# Substitutions in a nanobody against an LRRCT domain-containing protein

Target, from an LRRCT domain-containing protein of *Oedothorax gibbosus*: MFPRRTKLRIIGLSYNKISTLPSDIFSDMPFLEQVFLAGNMMAVLPEETFQPVMSQLKILTVRGNPIKCDCSIAWVLQERVVKGNCYAPKAIRDKPFSQLTRRDIRC

Starting nanobody: EVQLVESGGGLVQAGGSLRLFCAASGFIFDAILVAWLRQAPGKRREWVALILDSGRTYYADSVKDRFTISRDNAKNTVSLQMNSLKPEDTAIYFCARFGSVTPALWGQGTQVTVSS

Modelled complex:
């Protein structure tokens, strides 16, 4: 058990060739407000990884990642703070999450 | 002037151990996130372990229970103890610092080669 909490409010990880994160990386970051993951190599955006901080985040950017937009990404449709775009399937490549519908991802 | 330098890499047989060190100069590790990442030939860079300013640690599933990240504030270093090494742990290991407002700072990397 840790006696003090992390003070991090912003995590800047953009342009670092990251393909995965530890699944529990955000489980104890009570002050985290901003996550920048633009320009990495992430194909999957797991809801469980980000869920612990979603109620408090002001922005999560994942633009420029090779994100596969299938039913697994449906959770972002309800999350205005998540800024990103699809890479796959090709029919919706480059479509921003803000314009994405459940029909687009066949969910 | 502001630098991270990795050391402790080398060749080791499967089942063996290595300890990597990440030394900071020009800044103090306090109030930041420090991570070890690795990149194998032909593979994407992946998280291995990280340590928060609170002292809390996180590990990739592939290394959990075999690797331990720790911080020594007196020596201004972060280390990665790697036990029960496997050939798939072969990679260049990078130490990185991630601050709340500054760009990531990376070391040059240290090669770890695990022979079968």
């Amino acid at each position: 058990m840790f006696p003090r909490r992390t003070k991090l409010r912003i995590i800047g990880l953009s342009y670092n060739k990251i393909s995965t994160l530890p699944s529990d990386i955000f489980s104890d970051m009570p002050f985290l407000e901003q996550v920048f993951l633009a320009g990495n190599m992430m194909a999957v955006l797991p809801e469980e990884t980000f869920q612990p901080v979603m109620s408090q985040l002001k922005i999560l950017t994942v633009r420029g990642n090779p994100i596969k937009c299938d039913c697994s990404i449906a959770w972002v449709l309800q999350e205005r703070v998540v800024k990103g775009n699809c890479y796959a399937p090709k029919a919706i490549r480059d479509k921003p999450f803000s314009q994405l519908t459940r029909r687009d991802i066949r969910c | 002037e502001v630098q991270l330098v990795e050391s402790g890499g080398g060749l080791v047989q499967a089942g063996g151990s290595l300890r990597l060190f990440c030394a900071a100069s020009g800044f103090i590790f306090d109030a930041i996130l420090v991570a070890w990442l690795r990149q194998a030939p032909g593979k994407r860079r992946e998280w291995v372990a990280l340590i928060l300013d609170s002292g809390r640690t996180y590990y990739a599933d592939s290394v959990k229970d075999r690797f331990t990240i720790s911080r020594d504030n007196a020596k201004n270093t972060v280390s990665l103890q790697m036990n029960s090494l496997k050939p798939e742990d072969t990679a260049i290991y990078f130490c990185a610092r991630f601050g709340s407002v500054t760009p990531a700072l990376w070391g040059q990397g240290t090669q770890v080669t695990v022979s079968s």

The target site includes a basic loop around R4–K7, a short strand at I10–G12, and further loops mixing hydrophobic residues (L13, P22, I25, M29) with polar ones (N16, D24, S27, D28). Numbering is sequential along each chain. All structures and outcomes here are computed predictions, untested by experiment.

## S54T

Q: Is it true that S54T would leave binding unaffected?

A: Yes, predicted binding is essentially unaffected. In CDR2, threonine rests against target R4, R5 and T6 just as serine does, although binder R56 loses its hydrogen bond to target S27. The starting nanobody remains the parent sequence, the best design so far.

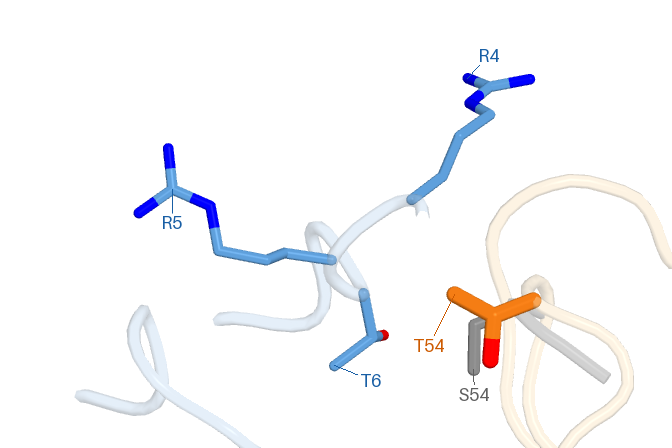
S54T beside target R4, R5 and T6, with the old side chain gray, the new one orange and target residues blue. Each close-up shows one of several predicted models, with close polar atoms joined by dashes; some don't hold up in repeat predictions, and the text doesn't count them.

## L52W

Q: Would the L52W mutant bind more weakly than the parent sequence, or more strongly?

A: Probably neither; the predictions are roughly equal. This CDR2 leucine touches target T6 and M29. Tryptophan keeps M29 and trades T6 for I25, hydrogen bonding to its backbone. The pose shifts and binder R56 and Y58 lose contacts, which may cancel the gain. Leucine stays.

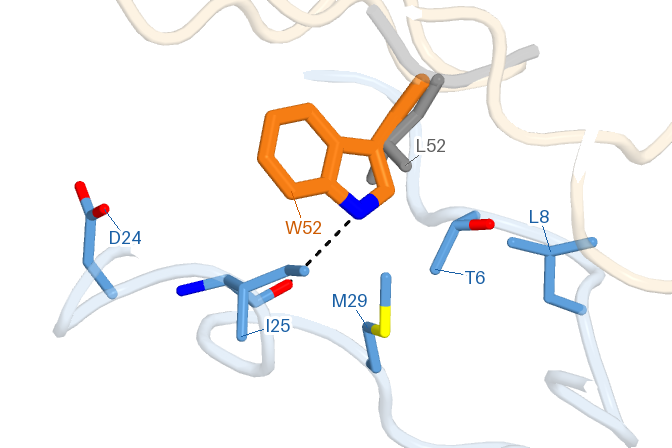
L52W with target T6, I25 and M29.

## L50T/V101E

Q: Does L50T/V101E confer improved recognition of the target?

A: Yes, predicted recognition improves. In CDR2, threonine gives up leucine's contact with target P22 and I25, while CDR3 position 101 has no stable contact before or after. Elsewhere, binder D30 gains a salt bridge to target K7, and binder G99 a backbone hydrogen bond to target G12. The benefit seems indirect and cannot be assigned to either substitution. Both enter the parent sequence.

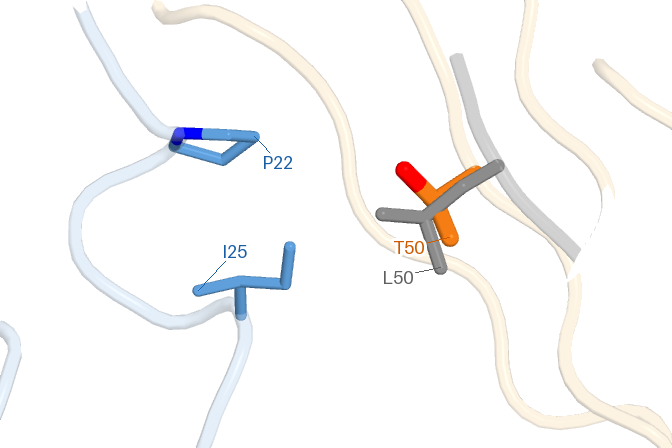
L50T with target P22 and I25.

## S54T on the L50T/V101E background

Q: Consider S54T in this parent sequence. Does it raise, lower or preserve binding?

A: It sharply lowers predicted binding and is discarded. Serine lies against target R5 and T6, whereas threonine reaches only R4. Binder D30 and D53 lose their bonds to target K7, and binder L52 leaves target T6. The extra methyl group, harmless earlier, may no longer fit the way CDR2 sits.

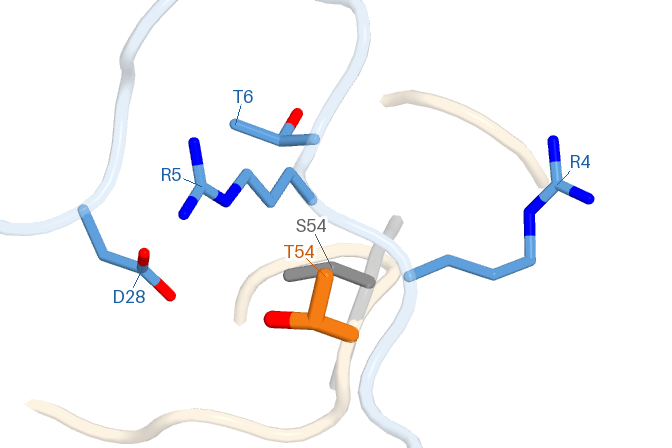
S54T with target R4, R5, T6 and D28.

## F98L/A104T

Q: In the model, does F98L/A104T tighten or loosen the complex?

A: It loosens the modelled complex, so neither CDR3 substitution is kept. Leucine still meets target L13, as phenylalanine does. Alanine only grazes target N16, while threonine hydrogen bonds to the backbone of target G12. Binder R45 gains a backbone bond to target S19, but binder G99 loses its own to G12. New hydrogen bonds need not bring a net gain.

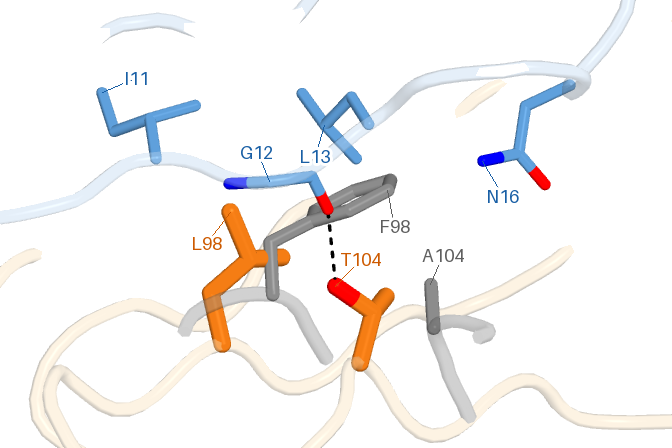
F98L/A104T with target G12, L13 and N16.

## F98V

Q: How does the F98V mutant compare with the parent sequence?

A: It probably underperforms by a wide margin and is dropped. The mutant cannot be placed reliably on the target, so its contacts are unknown. Valine may be too short to replace the phenyl ring against target L13.

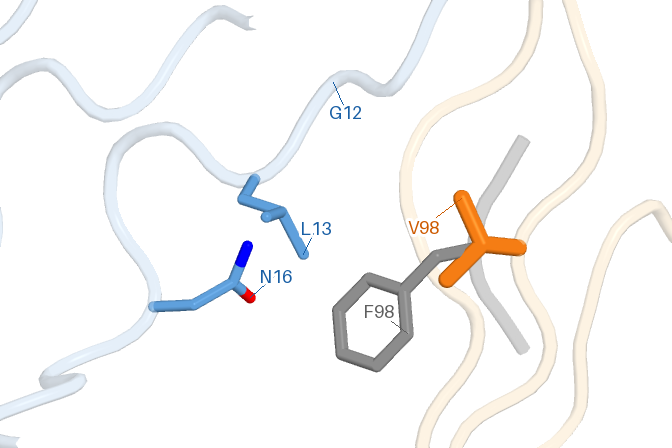
F98V laid onto the parent's pose, with target G12, L13 and N16.

## I32V

Q: Is it true that I32V would leave binding unaffected?

A: No, binding is predicted to rise, and I32V joins the parent sequence. Either CDR1 residue merely brushes target L8, so the direct contact does not explain this. The smaller side chain may let the binder settle differently: its L33 now meets target L8, and its R45 engages target K17 and the N16 backbone. Binder R56 stops packing against target D28, however, and binder G99 loses its bond to target G12.

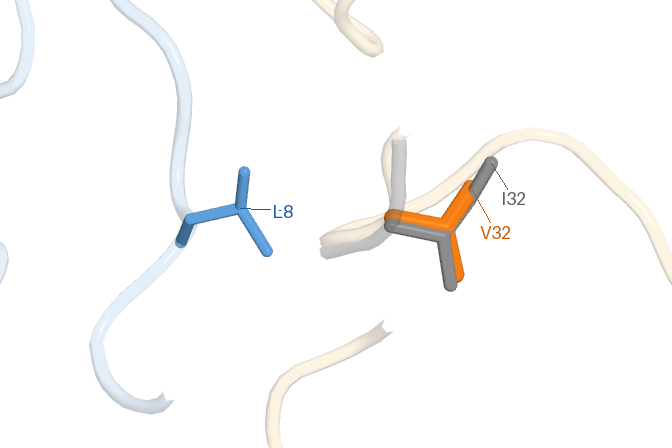
I32V with target L8.

## F98W

Q: Would the F98W mutant bind more weakly than the parent sequence, or more strongly?

A: Far more weakly, the model predicts. Tryptophan touches target L13 as phenylalanine does, so the contacts offer no explanation. Its larger ring system may fit the space poorly. Phenylalanine stays.

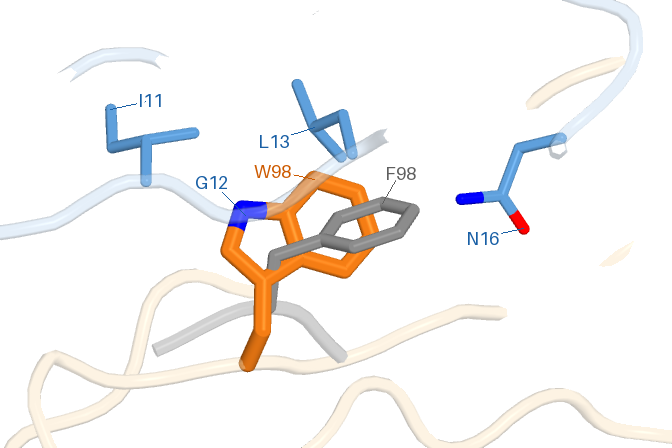
F98W with target I11, G12, L13 and N16.

## Y58S

Q: Does Y58S confer improved recognition of the target?

A: Yes, predicted recognition improves greatly, and Y58S is carried forward. The CDR2 tyrosine covers target P22, D24 and I25, and serine retains P22 and D24. Binder R56 trades its hydrogen bond to target S27 and salt bridge to D28 for hydrogen bonds to the target backbone at D24 and I25. Binder L33 also reaches target I11. Removing the ring plausibly gives the arginine access to backbone carbonyls.

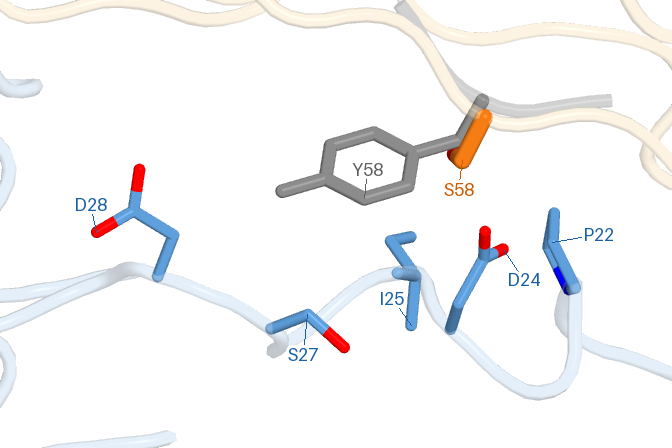
Y58S with target P22, D24, I25, S27 and D28.

## S58E/Y59H

Q: Consider S58E/Y59H. Does it raise, lower or preserve binding?

A: It greatly lowers predicted binding and is rejected. In the parent sequence, both CDR2 residues lie by target P22 and D24, with binder Y59 making only glancing contact. The mutant has no dependable pose. Glutamate may be repelled by target D24, though the histidine could also contribute.

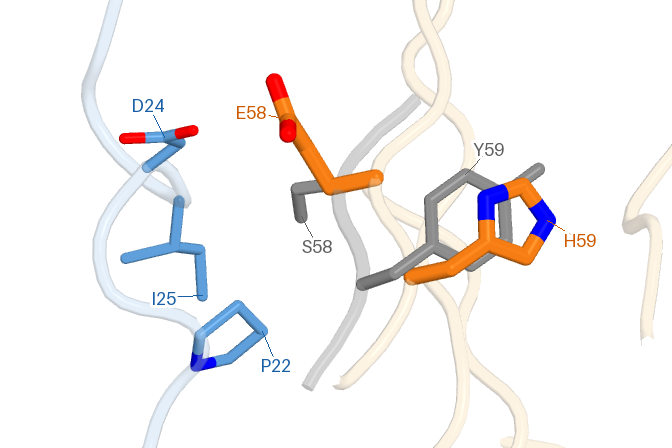
S58E/Y59H with target P22, D24 and I25.

## V32E/L33V

Q: In the model, does V32E/L33V tighten or loosen the complex?

A: It loosens the modelled complex considerably, and the parent sequence stands. In CDR1, glutamate loses valine's faint contact with target L8, while the shortened residue 33 keeps L8 but misses target I11. The salt bridge from binder D30 to target K7 also disappears. Reduced hydrophobic reach, the added charge or both could be responsible.

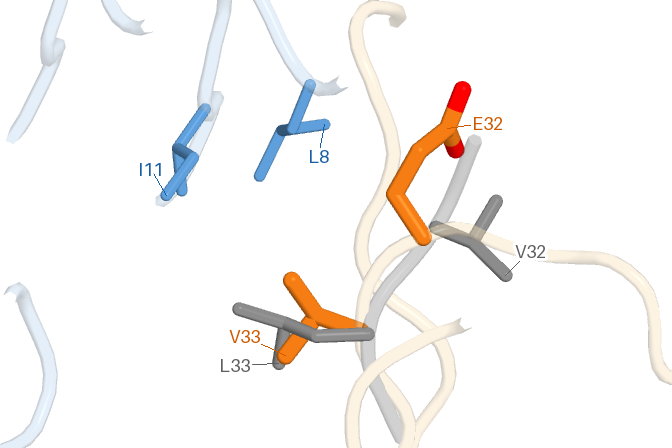
V32E/L33V with target L8 and I11.

## S54D

Q: How does the S54D mutant compare with the parent sequence?

A: It probably falls far short, so serine stays. Aspartate looks suited to the basic loop: it keeps target R5 and T6, adds R4 and hydrogen bonds to the T6 backbone. Yet binder L33 leaves target L8, and binder R45 and R56 lose bonds to the target backbone at N16 and D24. These losses may outweigh the gains.

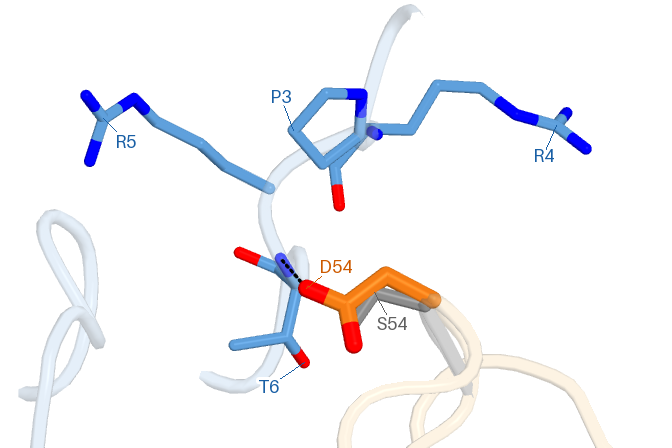
S54D with target P3, R4, R5 and T6.

## R56P

Q: Is it true that R56P would leave binding unaffected?

A: No, predicted binding drops steeply, and arginine is retained. This CDR2 residue hydrogen bonds to the target backbone at D24, I25 and S27. Proline cannot donate such bonds and simply rests against target D28. Its rigid ring may also distort CDR2, since binder D53 loses its bond to target K7.

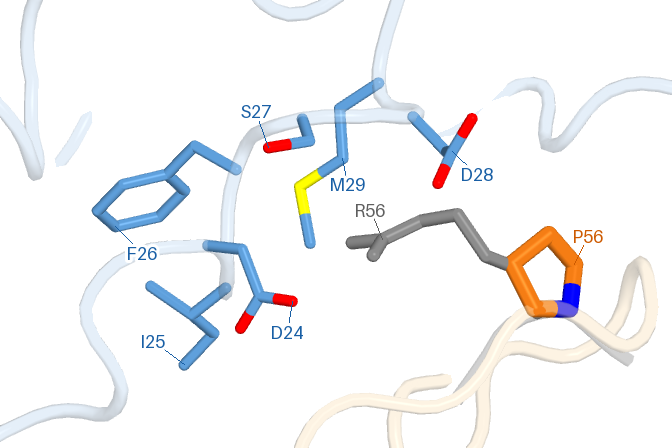
R56P with target D24, I25, S27 and D28.

## G99R

Q: Would the G99R mutant bind more weakly than the parent sequence, or more strongly?

A: More weakly, by prediction, so glycine stays. In the current parent sequence this CDR3 residue again shares a backbone hydrogen bond with target G12, and arginine preserves it. The long side chain adds no contact, while binder L33, R56 and S58 lose packing against target L8, S27 and P22, respectively. Its bulk may unsettle the wider interface.

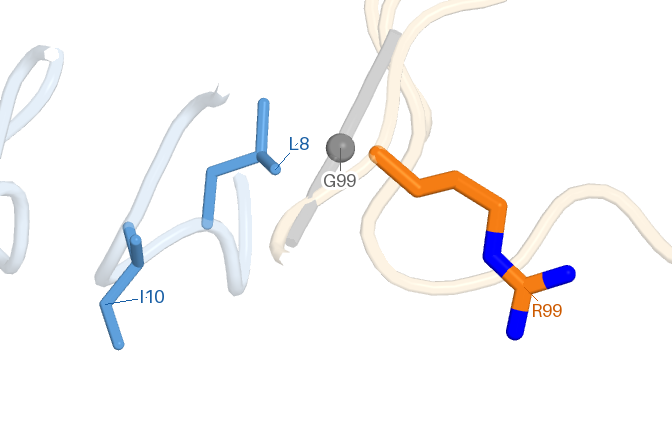
G99R with target L8 and I10.

## F98Y

Q: Does F98Y confer improved recognition of the target?

A: No, predicted recognition becomes much worse, and the mutant is set aside. Phenylalanine now contacts target L13 and N16, but tyrosine holds only L13. Binder G99 loses its bond to target G12, while binder S100 gains bonds to the target backbone at R9 and I10. The added hydroxyl may displace CDR3 along the strand.

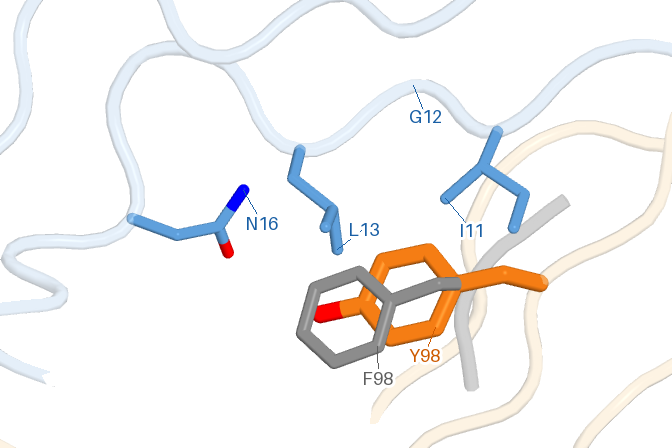
F98Y with target I11, G12, L13 and N16.

## S54M/A104T

Q: Consider S54M/A104T. Does it raise, lower or preserve binding?

A: It lowers predicted binding severely, and neither substitution is kept. Methionine adds target R4 to serine's contacts with R5 and T6. Threonine again replaces alanine's light touch on target N16 with a bond to the G12 backbone. Meanwhile, binder L33 loses target I11 and binder S58 loses target P22. Added bulk at either position might be the cause.

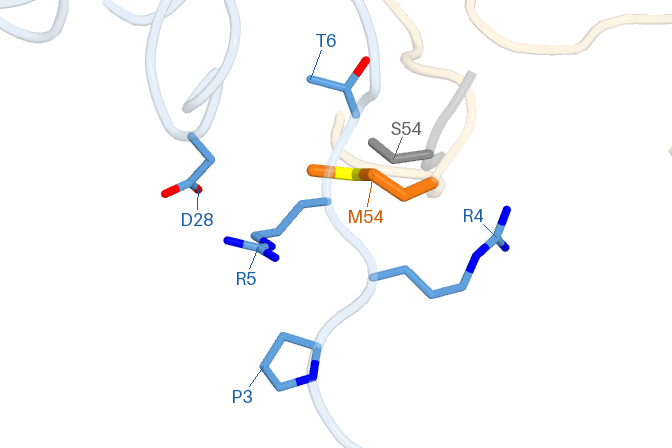
S54M with target R4, R5 and T6.

## What this target wants from a binder

The best design carries I32V/L50T/Y58S/V101E: EVQLVESGGGLVQAGGSLRLFCAASGFIFDAVLVAWLRQAPGKRREWVATILDSGRTSYADSVKDRFTISRDNAKNTVSLQMNSLKPEDTAIYFCARFGSETPALWGQGTQVTVSS

It is predicted to bind far better than the starting nanobody, with a confidently modelled interface.

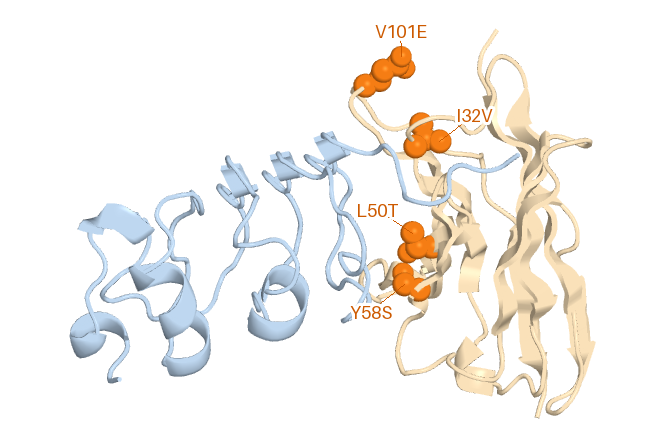
The whole final complex, with the target pale blue, the binder pale orange and side chains that differ from the start as orange spheres.

The predictions favor hydrophobic side chains of closely matched size. Binder position 98 prefers phenylalanine against target L13 and N16, and leucine at binder position 33 spans target L8 and I11. The binder's framework contributes too, though it is never varied: W47 covers target L13, I18, L21, P22 and I25, while binder R44, R45 and W106 engage the target's N16–S19 stretch.

Among polar contacts, the modelled interface relies on binder D30 and D53 at target K7, and on an arginine at binder position 56 donating hydrogen bonds to the target backbone. Small binder residues are favored nearby: serine at 54 and 58, valine at 32 and glycine at 99. T50 and E101 are supported only as a pair.

The predictions argue against valine, tryptophan or tyrosine at 98, proline at 56, arginine at 99, and enlarging S54 once L50T/V101E is present. Glutamate at 32 or 58 and threonine at 104 are also suspect, but appear only alongside other substitutions. A new local contact is a poor guide here, because the favored substitutions add none themselves and their gains appear elsewhere in the interface.